# Shaping a nanobody against the bacterial protease Prp

A tyrosine sits on a β-strand of Prp, a bacterial ribosomal processing cysteine protease, offering a binder both an aromatic ring and a backbone open to hydrogen bonds. Here a nanobody directed at that site is changed step by step. All structures and binding outcomes below come from computation, and none has been measured.

Target sequence: MTTIRFFRNDLNFITAVECEGHTGYDVEGYDVVCAALSSIVQTAVLGLMQVAKINVDYKVDEEKGYLMVKLPKHMTEVEAHDADVVLKTLYLGASDLYEGFSDYINLEVKNNVY

Starting nanobody: QVQLVESGGGLVQAGGSLRLACIASGRTSSIYSMAWFRQAPGKEREFVAAILLKLGLTYYGESVKGRFTISRDNAKNTVYLQMNRLKPEDTAVYFCAANKYFSTTGLGPDDFAFWGQGTQVTVSS

Co-folded model of the target and the binder:
């Protein structure tokens, strides 16, 4: 079971994403679903950092199946727009994977909880 | 197990350039990040630069930002540090480090599991 969590501020903008999962798989197909989720999350990180040029807090431990990205508190209007586009796109992709593979993915949305 | 071997150190005049290399061997598929640290005499190891091997994302210490460039060649299991506009304050032993994970808030020496032997860089005035 892999969990992806989206954190929203008081204005319902996504400000952080956290992904965690189990290591060691014994069910065929789980590796493919986790790879798909990891790929879209890492693509979003590239979008934030290299395309939008946003200095995010980023943590990853592949052995533990853990990934976290957090937006900085201060962004320009353009950066905030670009971050919103990237993270809402990620949310749609993760939601699609959740709907197709809910036995392998848990999707959570939380408000301003660190 | 991962082994890291640095090369490219030496003596250079202030304003000059050097390129360091770090070759990784062993279980290199388990490495997610590689970094350079440096240690001047009487000081603790200082973070210089890091690179994520899969994504190519780079991070720099404040004192080297804009002068140093970290890069990778995954086909050769090698990470480079291009050091430009060198200053006497850059004189140190430079260490290659690696880890199975990465955190933007955990860029200290204790956050990296694998280390090379170091290579001396000396910048004369």

Residues are numbered sequentially along each chain, not by an antibody scheme. At the start, the binder's CDR3 loop pairs with the strand, backbone to backbone: Phe102 with target Val60, and Thr104 with target Tyr58. CDR2 leans on a neighbouring helix, and both CDR1 and CDR2 reach target Glu62. Each candidate is compared with its parent, the best design so far.

## 1. G106E

For G106E, the model expects binding to rise. Gly106 in CDR3 has no steady contact, whereas glutamate forms a salt bridge with target Lys59. That charge pair probably outweighs the lost contact between binder Leu55 and target Tyr58. The change is kept.

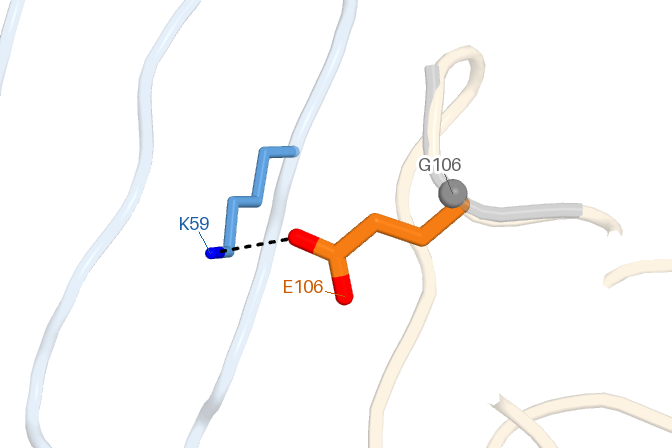
G106E beside target Lys59, with the old side chain gray, the new one orange and the target's residues blue. Here and below, any dashes link polar atoms that lie close in one sampled model; only those that persist from model to model count as bonds in the text.

## 2. Y101T

The binder is altered by Y101T, and its predicted grip loosens. Both side chains rest against target Asp61, and binder Lys100 even gains a salt bridge to target Glu63. The contacts do not explain the decline, and the parent stays.

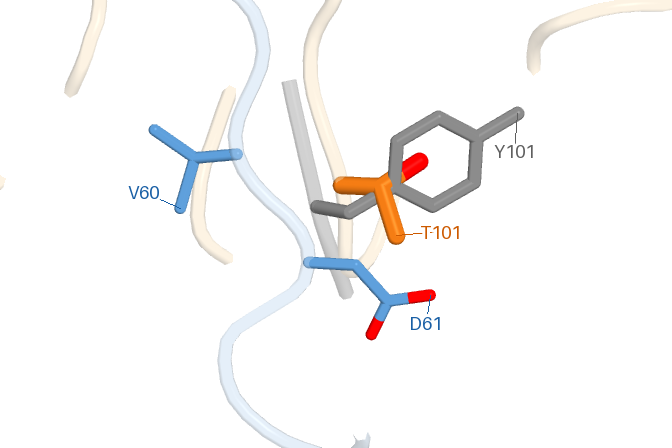
Y101T with target Val60 and Asp61.

## 3. L53R and K100R

As far as predicted binding goes, L53R with K100R is beneficial. In CDR2, a leucine with no steady contact becomes an arginine that pairs with target Glu62. In CDR3, Lys100 only grazes target Glu63, while Arg100 forms a salt bridge with target Asp61, despite nearing the like-charged target Lys64. Binder Tyr101 also gains contact with target Lys59. Either arginine could be helping on this acidic patch, and both carry forward.

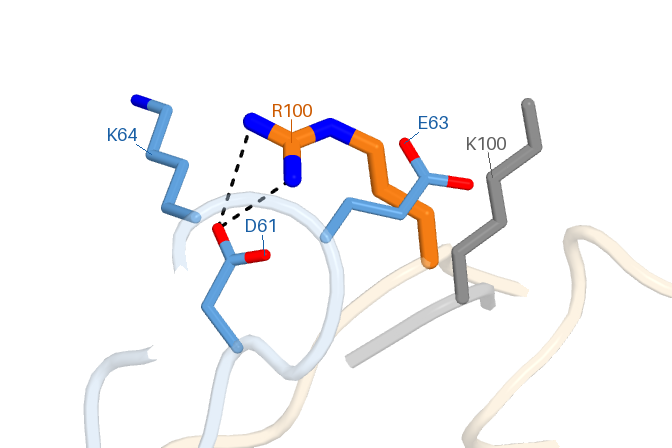
K100R with target Asp61, Glu63 and Lys64.

## 4. Y101V

If the parent receives Y101V, it is expected to bind far less strongly. Tyrosine spans target Lys59 and Asp61, but valine reaches only Asp61, and binder Glu106 loses its salt bridge. The large ring may help position the lysine. Tyr101 stays.

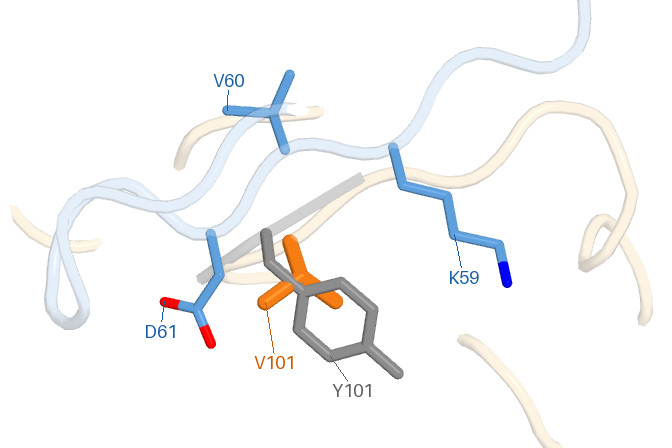
Y101V with target Lys59, Val60 and Asp61.

## 5. L52M

The candidate bearing L52M performs about like the parent in the model. Leu52 in CDR2 touches target Tyr58, while methionine finds no steady partner. Binder Phe102 picks up contact with that ring, perhaps compensating, and binder Arg100 loses both its salt bridge and its like-charge neighbour. The change is not kept.

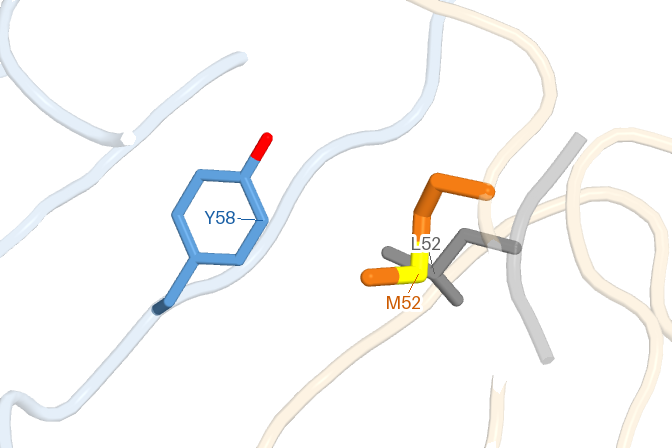
L52M with target Tyr58.

## 6. Y32F and F102M

For Y32F with F102M, the model expects binding to fall sharply. In the parent, Tyr32 of CDR1 lies against target Val60 and Glu62, and Phe102 bonds to the backbone of that valine. With a hydroxyl gone from one position and a ring from the other, the binder cannot be placed reliably. Either change could be responsible, and both are dropped.

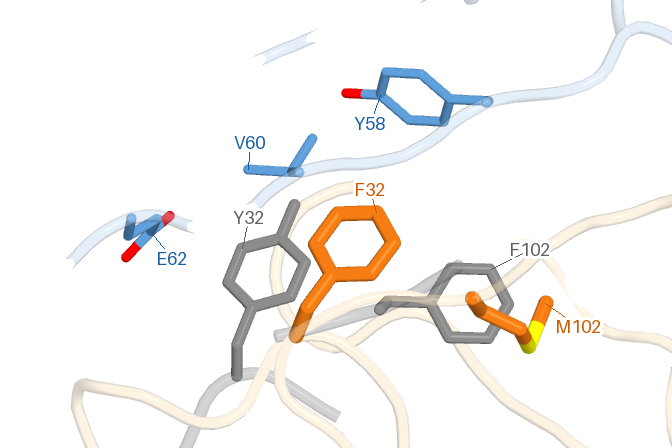
Y32F and F102M with target Tyr58, Val60 and Glu62.

## 7. Y59F and F102L

The binder is altered by Y59F and F102L, and its modelled grip loosens greatly. Phe59 in CDR2 still touches target Met49, and Leu102 keeps the backbone bond to target Val60. Although some contacts appear elsewhere, binder Tyr101 loses its hold on target Lys59 and binder Glu106 loses its salt bridge. CDR3 may have shifted, but neither change is isolated. The parent stands.

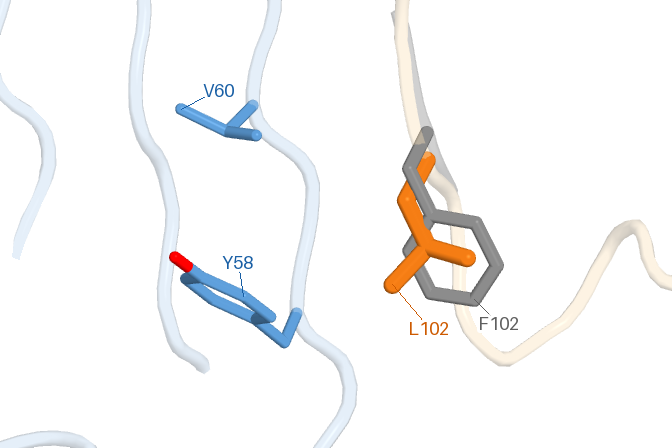
F102L with target Tyr58 and Val60.

## 8. Y32K and T58P

For predicted binding, Y32K with T58P is beneficial. Lys32 trades the tyrosine's packing on target Val60 and Glu62 for a salt bridge with Glu62. Pro58 in CDR2 brushes target Met49 and Gln50, where threonine has no steady contact.

The surroundings adjust too. Binder Phe102 settles against target Tyr58 and Val60, and binder Leu52 moves from the former to the latter. Binder Tyr59 loses its packing on target Met49, and binder Arg100 its salt bridge. The new charge pair, a stiffer loop or both could explain the gain. This candidate becomes the parent.

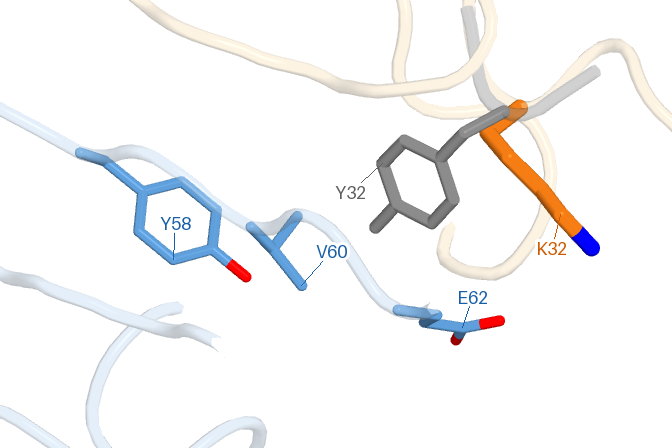
Y32K with target Tyr58, Val60 and Glu62.

## 9. T104L and E106Q

With T104L and E106Q, the nanobody is expected to bind far less strongly. The parent's Thr104 rests on target Tyr58 and hydrogen-bonds to the target backbone at Val56 and Tyr58, while its Glu106 pairs with target Lys59. The changes remove a hydroxyl and a charge, either of which may matter, and no dependable binding arrangement emerges. Both are discarded.

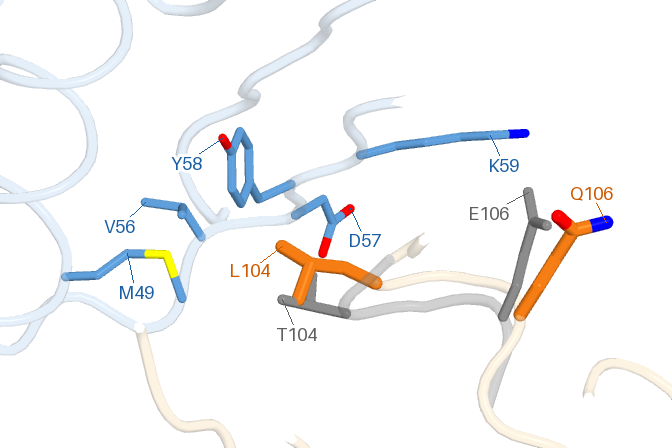
T104L and E106Q, laid onto the parent's pose, with target Met49, Val56, Asp57, Tyr58 and Lys59.

## 10. L52V

The candidate bearing L52V underperforms the parent in the model. Leucine sits against target Val60, whereas the shorter valine only skims target Tyr58 and Val60. Binder Phe102, Thr104 and Glu106 also shed contacts, suggesting that the extra reach helps seat CDR3. Leu52 stays.

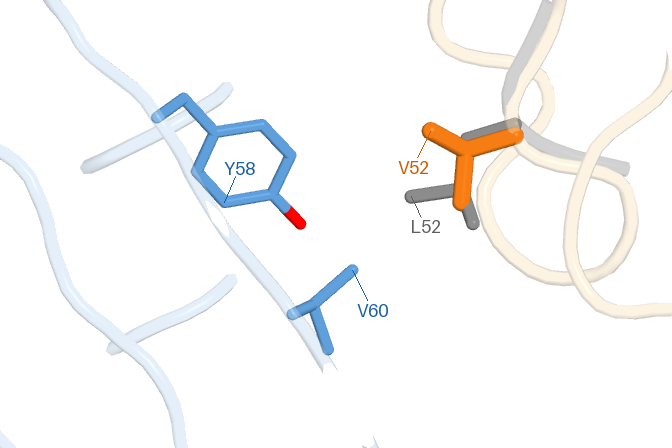
L52V with target Tyr58 and Val60.

## 11. Y101N and T104M

For Y101N with T104M, the model expects a steep fall in binding. The binder gives up the ring lying across target Lys59 and Asp61, along with the compact threonine beside target Val56 and Tyr58. Its placement becomes uncertain, and the two effects cannot be separated. Neither change is kept.

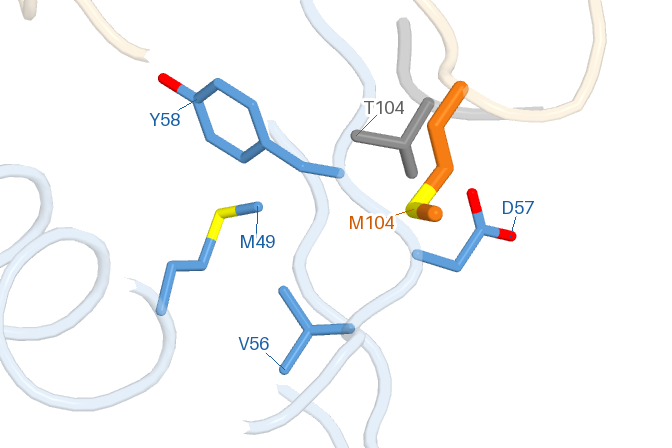
T104M with target Met49, Val56, Asp57 and Tyr58.

## 12. Y59L and F102I

The binder is altered by Y59L and F102I, and its predicted grip becomes much weaker. Binder Tyr59 makes only glancing contact with target Met49 and Asn55, while binder Phe102 nestles against target Tyr58 and Val60. Losing either ring could matter, but the candidate has no trustworthy pose to inspect. The parent remains.

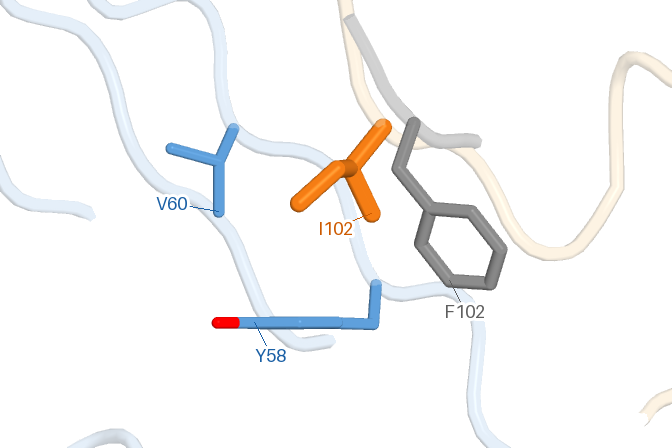
F102I with target Tyr58 and Val60.

## 13. S103N

As far as computed binding goes, S103N is highly detrimental. Binder Ser103 touches target Lys59 and lies between the two residues that pair with the strand. With asparagine, the model finds no convincing fit, possibly because space is tight. Serine stays.

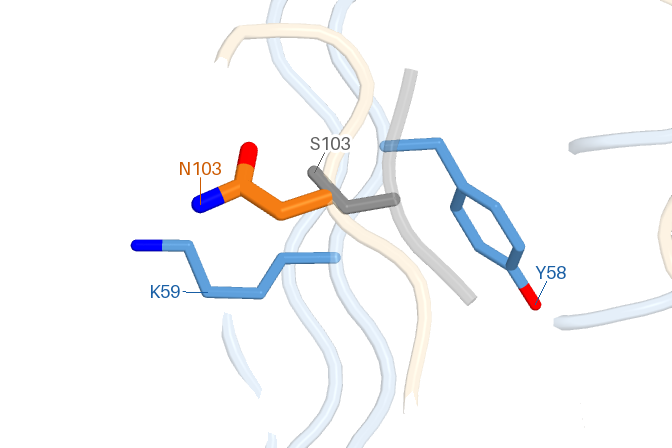
S103N with target Tyr58 and Lys59.

## 14. P58V

If the parent receives P58V, it is predicted to bind less strongly. Valine keeps proline's light touch on target Met49 but not on Gln50, and binder Phe102 slips off target Val60. Since proline makes so little contact, it may contribute by shaping CDR2. It is retained.

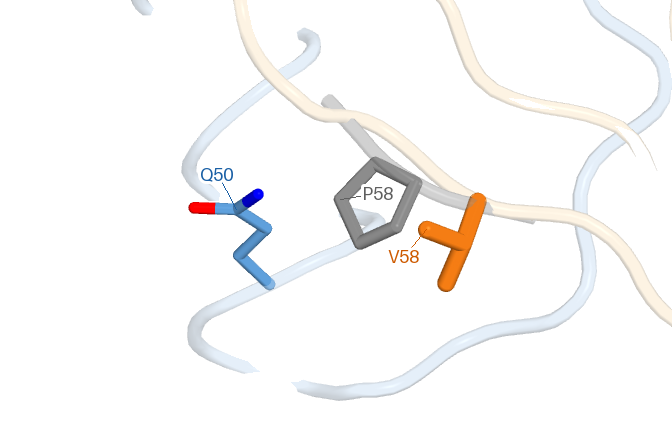
P58V with target Gln50.

## 15. S103Y

The candidate bearing S103Y falls far short of the parent in the model. A bulky ring replaces the small serine beside target Lys59, and the complex is no longer predicted with confidence. As with asparagine, crowding is a plausible cause. The change is dropped.

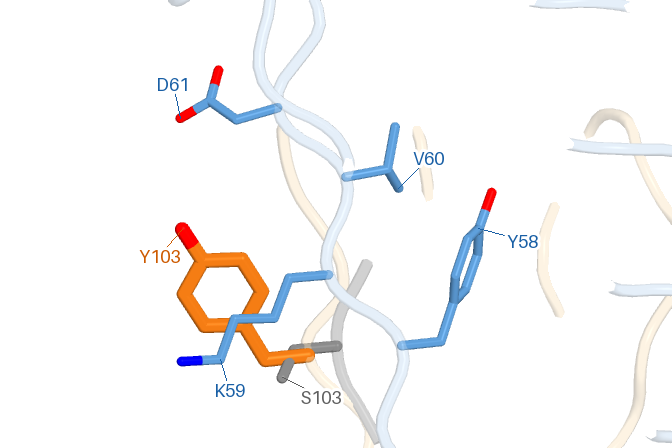
S103Y with target Tyr58, Lys59, Val60 and Asp61.

## 16. E106Y

For E106Y, the model expects binding to fall a long way. Tyrosine still lies against target Lys59 but cannot form glutamate's salt bridge. This suggests that charge matters here more than contact alone. Glu106 stays.

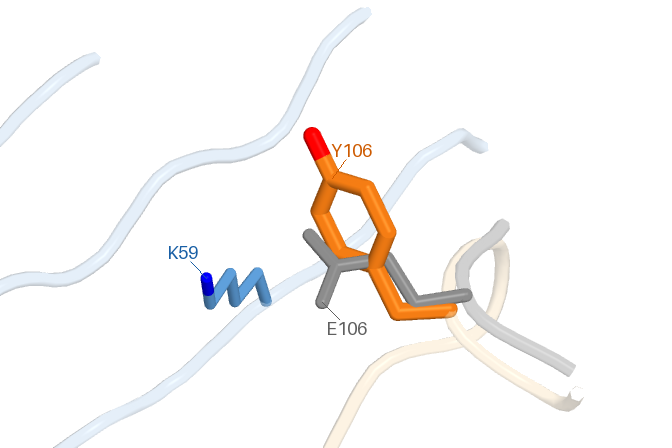
E106Y with target Lys59.

## What Prp wants from a binder

The best design is candidate 8, carrying Y32K, L53R, T58P, K100R and G106E. It is predicted to bind far better than the starting nanobody, with a confidently modelled interface.

Final sequence: QVQLVESGGGLVQAGGSLRLACIASGRTSSIKSMAWFRQAPGKEREFVAAILRKLGLPYYGESVKGRFTISRDNAKNTVYLQMNRLKPEDTAVYFCAANRYFSTTELGPDDFAFWGQGTQVTVSS

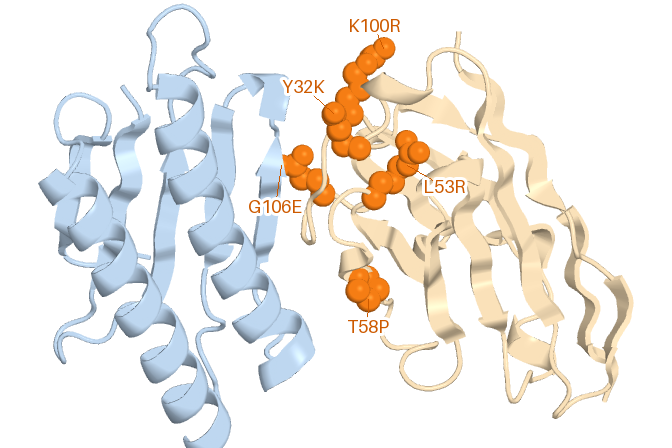
The final complex, with the target pale blue, the binder pale orange and the side chains that differ from the start as orange spheres.

The predictions favor a CDR3 that pairs with the target backbone at Tyr58 and Val60. Along that loop, they prefer a large ring at 101, a small serine at 103 and a negative charge at 106, all around target Lys59. Binder Phe102 and Thr104 make the backbone pairing and look worth preserving, though each is only ever changed alongside another residue.

Outside CDR3, the predictions favor positive side chains facing target Glu62, as binder Lys32 and Lys54 do in the final model. Binder Arg53 and Arg100 arrive with a gain, but neither shows a salt bridge in that model. CDR2 does best with a side chain as long as leucine or methionine at 52, and prefers proline to valine at 58.

The changes to avoid, by these predictions, are shrinking binder positions 52 or 101, enlarging 103 and removing the charge at 106.